# Side-chain replacements in a minibinder against a DNA primase/polymerase

The target is a DNA primase/polymerase bifunctional N-terminal domain-containing protein from Mycobacteriales.

Target sequence: MKTRSIFRRLAAEFAAQGQRIFPLVPGTKRPYAGSHGHLDATDDPLVVSRWASEMPDANIGIRPPDNLIVLDFDSPEALSWSTEQGLELPPTRTVATRRGWHYYYRLKEPIKARAHVPDVKIDIKTERGFVLAPGSVVEGHGYRLLHEGPVTELPTDWLPLVIRPRPVPRTVDQEGRYQGDPTRLARLLNVMRPGEGRRSFLRWALCQAHRDYAGAELAQAIHALIEAADCIGLDSDNTAELAEWAASQFHQETER

Starting binder sequence: MDLLELDEDEDEDEVVEKAFEVLEKKFPDSKEFLEYAKSAPDEFEGEIYDYLYLLVDYLKYKNQ

Computed backbone of the complex, before any changes:
Amino acid sequence: MKTRSIFRRLAAEFAAQGQRIFPLVPGTKRPYAGSHGHLDATDDPLVVSRWASEMPDANIGIRPPDNLIVLDFDSPEALSWSTEQGLELPPTRTVATRRGWHYYYRLKEPIKARAHVPDVKIDIKTERGFVLAPGSVVEGHGYRLLHEGPVTELPTDWLPLVIRPRPVPRTVDQEGRYQGDPTRLARLLNVMRPGEGRRSFLRWALCQAHRDYAGAELAQAIHALIEAADCIGLDSDNTAELAEWAASQFHQETER
Amino acid sequence: MDLLELDEDEDEDEVVEKAFEVLEKKFPDSKEFLEYAKSAPDEFEGEIYDYLYLLVDYLKYKNQ
Repeated sequence: MKTRSIFRRLAAEFAAQGQRIFPLVPGTKRPYAGSHGHLDATDDPLVVSRWASEMPDANIGIRPPDNLIVLDFDSPEALSWSTEQGLELPPTRTVATRRGWHYYYRLKEPIKARAHVPDVKIDIKTERGFVLAPGSVVEGHGYRLLHEGPVTELPTDWLPLVIRPRPVPRTVDQEGRYQGDPTRLARLLNVMRPGEGRRSFLRWALCQAHRDYAGAELAQAIHALIEAADCIGLDSDNTAELAEWAASQFHQETER
Repeated sequence: MDLLELDEDEDEDEVVEKAFEVLEKKFPDSKEFLEYAKSAPDEFEGEIYDYLYLLVDYLKYKNQ
């Protein structure tokens, strides 16, 4: 894809439209080392002109204002999911990405947003982050403006999916069993790196799943742990043996 | 959580920051794990107490 002079050619126009922008390393989504990333975003023409001179090939990041939310659909499957849920996507500013789309919507009032819609590949971008501007290129794939606007209001049916819920206190039953999401153990494993004790954590987590859950929820917790272990590159045979070992350490008194 | 004093009305980012300060002090041998664990709160949005309780439970096990 064409990466030449992206910032120099395009940045001033975004800033003139009142969008807060900042430079990203060419061909990537990464802020420059030593910068403050999206926190540096500005529409100040003097600062933008300086960046255009210093980093003419930089990609352009846009930091949404607090009354804007961008729904980042990772794929056609994510978009189809929203239709299946009966969620509407009124015409609005839309940008094509590699496999999906950014839909820009206005909020009536600021919200504390989730990072993503649960259980589907829809990321949520707000002033706490950024999106790539149209004309930017990542790994050879350009971000293309499909519909310029105007930016319309987010339909209210989306609000339960995008607003970050209040934290709930830990709840345990009489047996000390945790009542939370069965996948929580796998989610931590999934972010661990080599050298951080991933096998030791997996061993503990498989046992903890048996302590915390039973029945269908236990099955879900174990399945999620096995899947996460495979995704991060742990050996499948060792994972299966560890899961069988963990199960052998616990008995269901209700099997009779 | 018996290690953490959390204000339920406090901003989630501040809750996380304060919790990690306590955990790093209590479990200094796990500093490298905790440094990486700071990158995971987005996976637990709205479930930050679940995440922090998970870390406490694991760290107690690891250091028994």

All structures and binding outcomes here are predictions from computer models, not measurements.

## The second and third helices

The first mutant changes binder Phe33 to Leu and Tyr36 to Thr in helix 2, and Tyr61 to Trp in helix 3. Its predicted recognition of the target is far better. Leu33 keeps the contact with target Met192, and Trp61 offers a larger ring to target Trp204. Tyr36 lies across target Val191, Met192, Arg193 and Glu196, whereas the smaller Thr36 hydrogen-bonds to Glu196. No replacement can be credited alone, and all three pass into the running best.

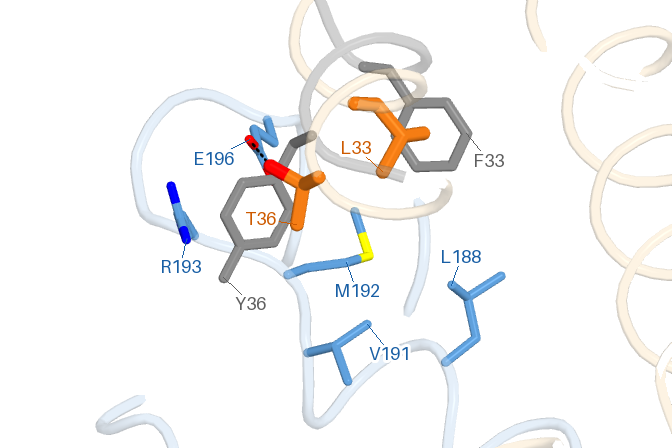
Tyr36 to Thr and Phe33 to Leu, with old side chains gray, new ones orange, and target Leu188, Val191, Met192, Arg193 and Glu196 blue. Throughout, dashed lines are the polar contacts of just the one model drawn; a bond that most other predictions lack is treated as absent in the text.

Changing Tyr53 to Lys in helix 3 has no expected effect on affinity. The tyrosine rests against target Arg170, while the lysine finds no lasting partner, which suggests that this contact contributes little. Tyr53 stays.

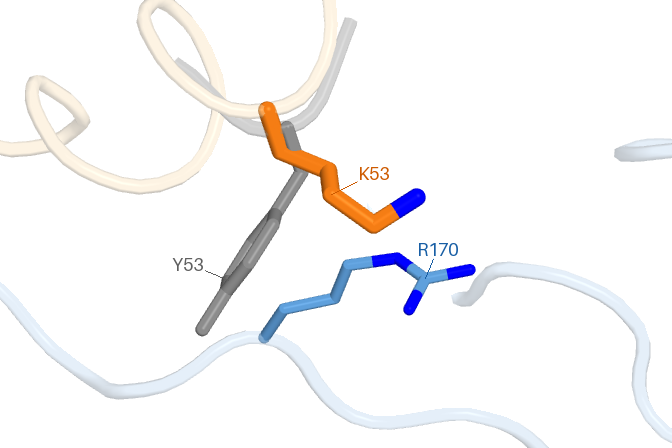
Tyr53 to Lys beside target Arg170.

Compared with the running best, the binder carrying Leu33 to Arg, Tyr51 to Leu and Leu54 to Tyr shows a large loss of predicted affinity. It cannot be placed reliably on the target and is dropped. The original residues cover a hydrophobic surface that includes target Leu185, Leu188, Met192 and Trp204. A charge at binder position 33 or crowding at 54 could disrupt that fit.

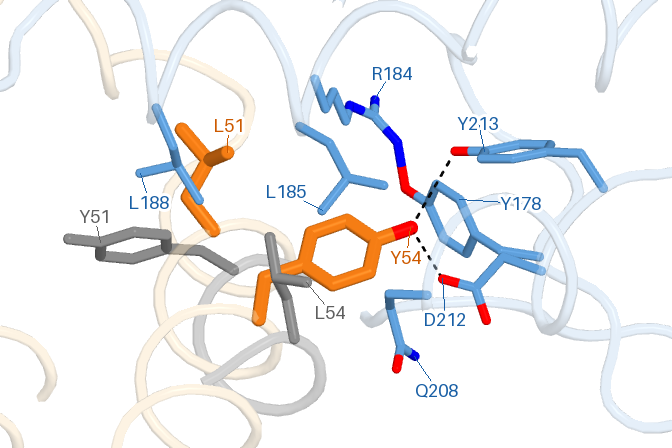
Leu54 to Tyr and Tyr51 to Leu near target Tyr178, Arg184, Leu185 and Leu188.

Combining Leu33 to Phe, Tyr51 to Ala and Trp61 to Tyr is a large step backward in modelled binding, leaving no dependable pose. Two replacements restore residues of the starting binder, which does dock. Suspicion therefore falls on Ala51, probably too short to cover target Leu188 as tyrosine does, although the reversions may contribute.

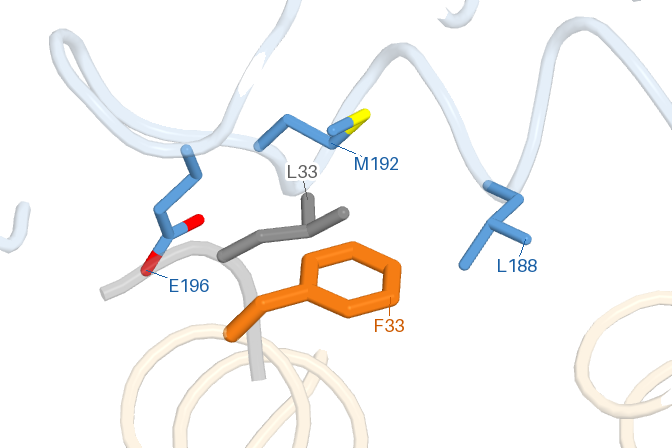
Leu33 to Phe among target Leu188, Met192 and Glu196.

In the mutant with Glu10 to Arg, Tyr51 to Ile and Tyr53 to Arg, predicted recognition is intact. Binder loop position 10 has no stable contact in either form, and Arg53 only grazes target Arg170. Ile51 leans on target Arg184 instead of Leu188, so a ring appears dispensable there. The running best is unchanged.

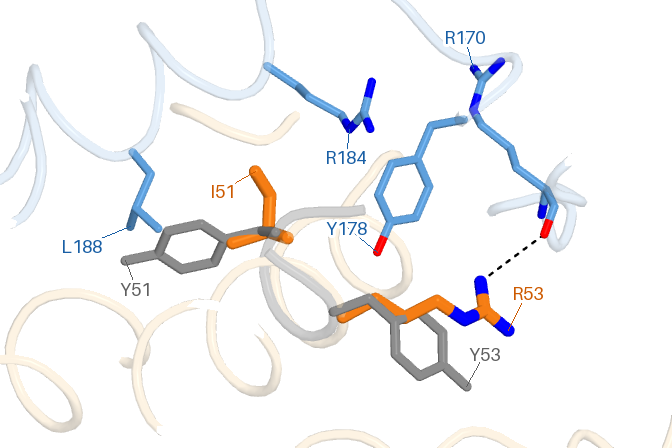
Tyr53 to Arg and Tyr51 to Ile with target Arg170, Tyr178, Arg184 and Leu188.

## The acidic loops and neighbouring helices

The expected effect of changing binder Glu45 to Gln is detrimental to affinity. This loop glutamate forms a salt bridge with target Arg164, lies against Arg114 and hydrogen-bonds to the Ala115 backbone. Glutamine merely brushes target His116, and the binder shifts position. Since the two side chains are similar in size, the lost charge is the likely cause.

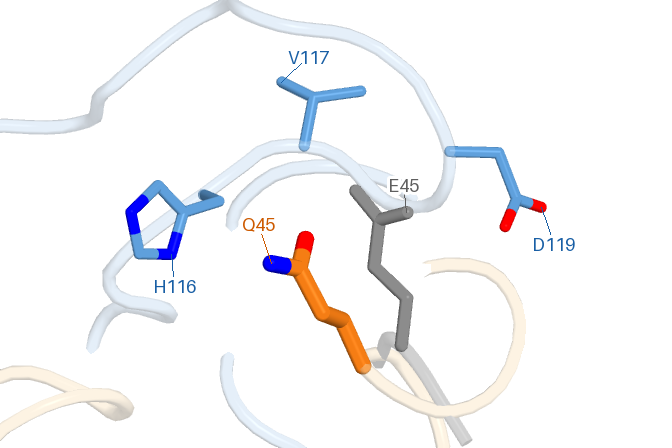
Glu45 to Gln near target His116, Val117 and Asp119, with the old binder overlaid on the new pose.

Relative to the running best, a binder with Glu8 to Pro, Glu47 to Asp and Asp50 to Glu loses predicted affinity. Pro8 trades target Pro169 for Pro167 and a backbone hydrogen bond to Lys112. Asp47 keeps the salt bridge to target Arg187, and Glu50 gains bonds to target Tyr178 and Arg184. Binder Tyr49 also leaves target Pro169, but the contacts do not clearly explain the decline.

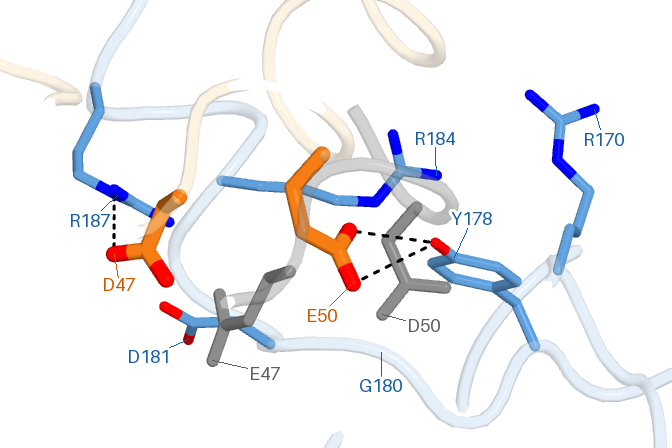
Asp50 to Glu and Glu47 to Asp with target Tyr178, Asp181, Arg184 and Arg187.

In terms of computed binding, changing Asp11 to Glu, Asp50 to Gln and Tyr58 to Ala is a major setback, and no convincing complex emerges. Glu11 preserves the charge that pairs with target Lys112, and Asp50 has only marginal contacts to lose. The likeliest cause is removal of the Tyr58 ring from target Phe201 and Trp204, though it is not tested alone.

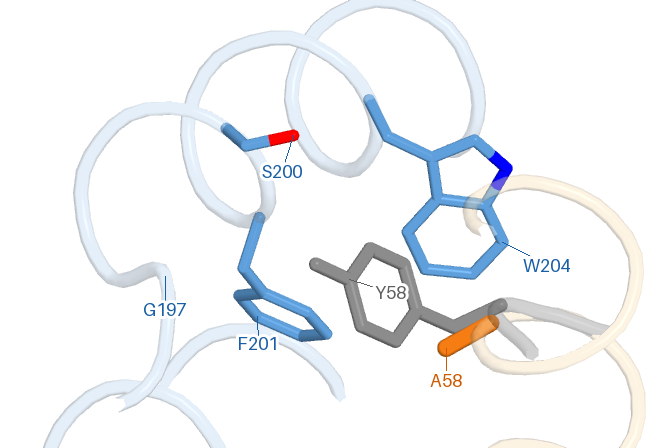
Tyr58 to Ala, overlaid on the earlier pose, with target Gly197, Ser200, Phe201 and Trp204.

With Asp9 to Gln, Glu12 to Tyr and Thr36 to Glu, predicted recognition is far poorer and the binder's placement uncertain. Asp9 has no regular partner, but Glu12 in helix 1 forms a salt bridge with target Arg164 that tyrosine cannot make. Glu36 would also put a negative charge beside target Glu196. Either change could be responsible, and none of the three is kept.

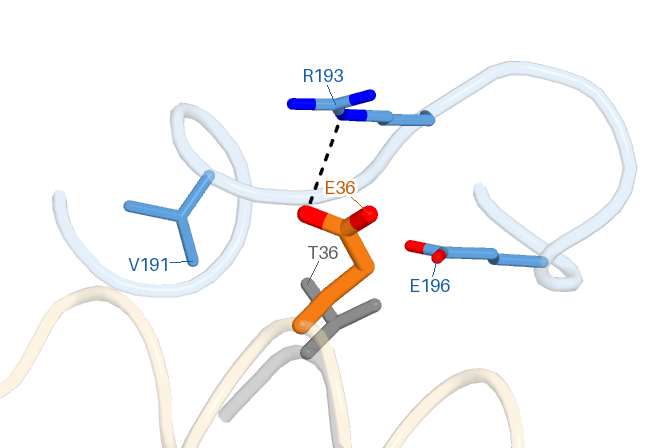
Thr36 to Glu beside target Val191, Arg193 and Glu196.

## The helical face around target Glu196 and Trp204

The computed effect of Glu32 to Ser, in binder helix 2, is beneficial to affinity. The glutamate hardly reaches target Gly195 and Glu196, whereas serine sits against Glu196 and hydrogen-bonds to it. Exchanging a like charge for a small donor plausibly explains the gain. Binder Gly46 also acquires a backbone hydrogen bond with target Val168. Ser32 is carried forward.

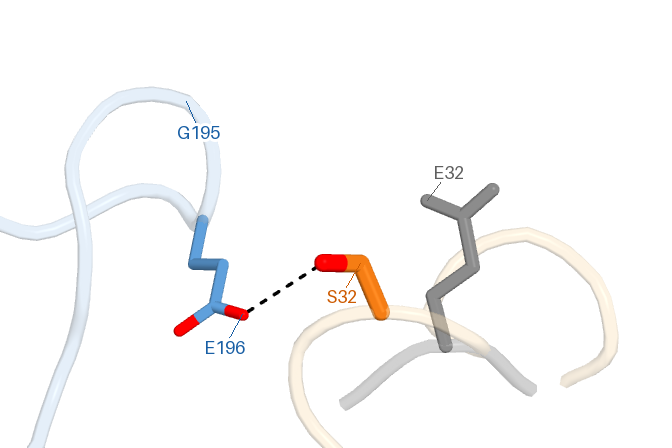
Glu32 to Ser beside target Gly195 and Glu196.

Against this running best, the binder carrying Lys26 to Arg, Ala37 to Val and Tyr58 to Phe gains predicted affinity. Position 26 stays out of the interface, and Val37 just reaches target Leu188. Phe58 retains target Phe201 and Trp204 and adds Ser200, suggesting that the site needs the ring more than the hydroxyl. Binder Tyr51 gains a hydrogen bond to the target Arg184 backbone. All three replacements are kept, their separate contributions unknown.

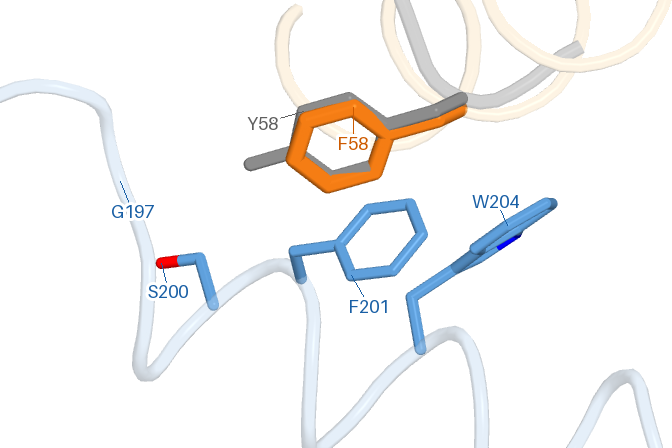
Tyr58 to Phe with target Gly197, Ser200, Phe201 and Trp204.

Changing Tyr49 to Phe, Tyr53 to Thr and Leu55 to Glu in helix 3 is a large step backward in predicted binding. Phe49 still meets target Pro167, and Thr53 loosens the apparently dispensable contact with target Arg170. Glu55, however, abandons target Leu188, and binder Leu54 loses target Trp204. A charge in this hydrophobic patch is the most plausible cause.

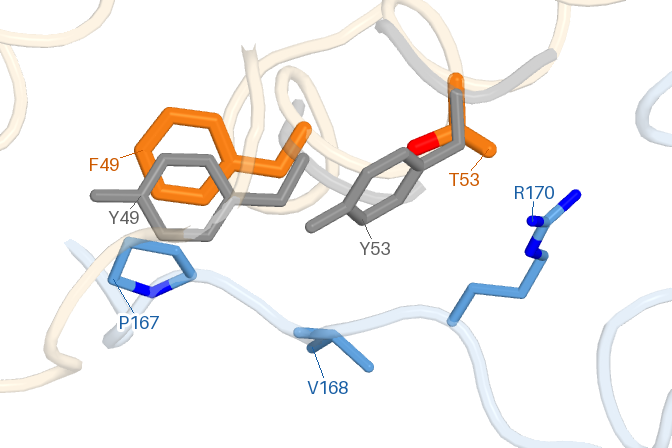
Tyr49 to Phe and Tyr53 to Thr with target Pro167, Val168 and Arg170.

## The central and N-terminal loops

In the Gly46 to Pro mutant, modelled recognition is essentially unchanged. Proline lacks an amide hydrogen, and the backbone bond to target Val168 gives way to light contact with Pro165, Pro167 and Val168. That bond thus seems inessential. Gly46 remains.

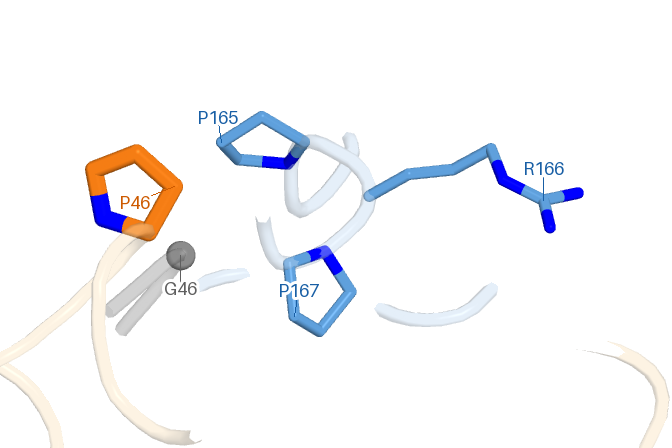
Gly46 to Pro near target Pro165, Arg166 and Pro167.

Together, Ser32 to Asn, Asp42 to Leu and Phe44 to Ile have a detrimental effect on expected affinity. Asn32 loses the hydrogen bond to target Glu196, Leu42 loses the one to target His116, and Ile44 no longer covers target Leu188 and Val191. Only glancing contacts take their place, so any of these losses could matter.

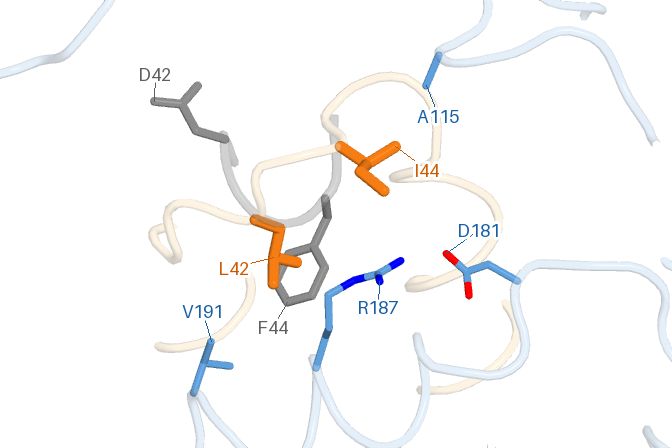
Phe44 to Ile and Asp42 to Leu near target Ala115, Asp181, Arg187 and Val191, with the old binder overlaid on the new pose.

Compared with the running best, the binder carrying Glu8 to Tyr shows no appreciable change in predicted affinity. A backbone hydrogen bond to target Arg166 is exchanged for packing along Pro167, Val168 and Pro169, apparently an even trade. Glu8 is retained.

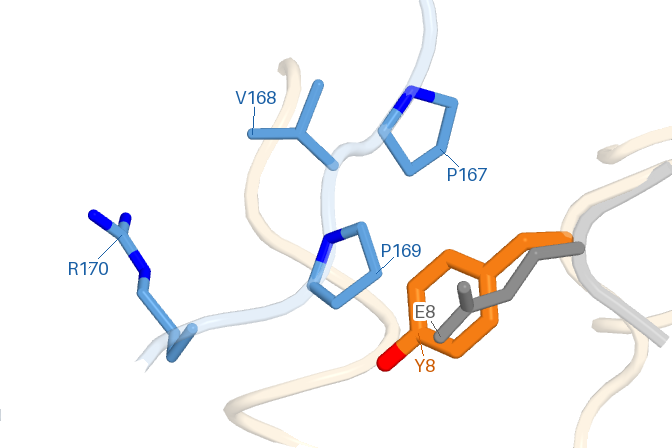
Glu8 to Tyr along target Pro167, Val168, Pro169 and Arg170.

## The whole interface

The best design, predicted to bind far better than the start, carries Lys26 to Arg, Glu32 to Ser, Phe33 to Leu, Tyr36 to Thr, Ala37 to Val, Tyr58 to Phe and Tyr61 to Trp.

Final binder sequence: MDLLELDEDEDEDEVVEKAFEVLEKRFPDSKSLLETVKSAPDEFEGEIYDYLYLLVDFLKWKNQ

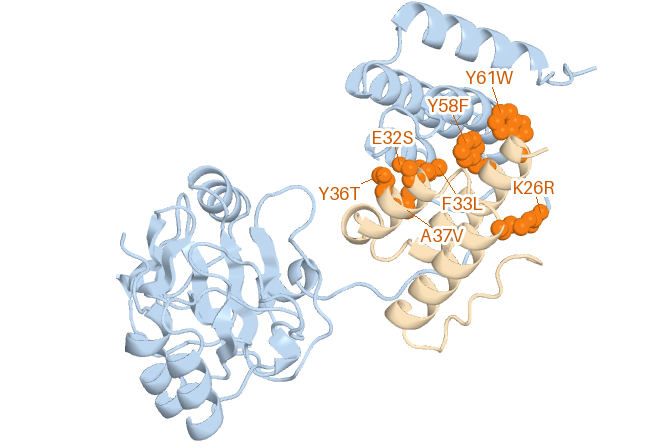
The final complex, with the target pale blue, the binder pale orange and side chains that differ from the start as orange spheres.

The predictions favor a hydrophobic centre: binder Phe58 and Trp61 against target Trp204, binder Phe44, Tyr51, Leu54 and Leu55 around target Leu188, and binder Leu33 on target Met192. They also favor small hydroxyl side chains at binder positions 32 and 36, facing target Glu196. Acidic binder residues suit the target's arginines and lysine, most clearly Glu45, while Asp11, Asp13, Glu47, Asp50 and Asp57 also form salt bridges.

Binder positions 8, 46 and 53 tolerate the single replacements tried. The models disfavor neutralizing Glu45 and, on the less direct evidence of combined replacements, alanine at 51 or 58, charge at 33 or 55, and an acid at 36.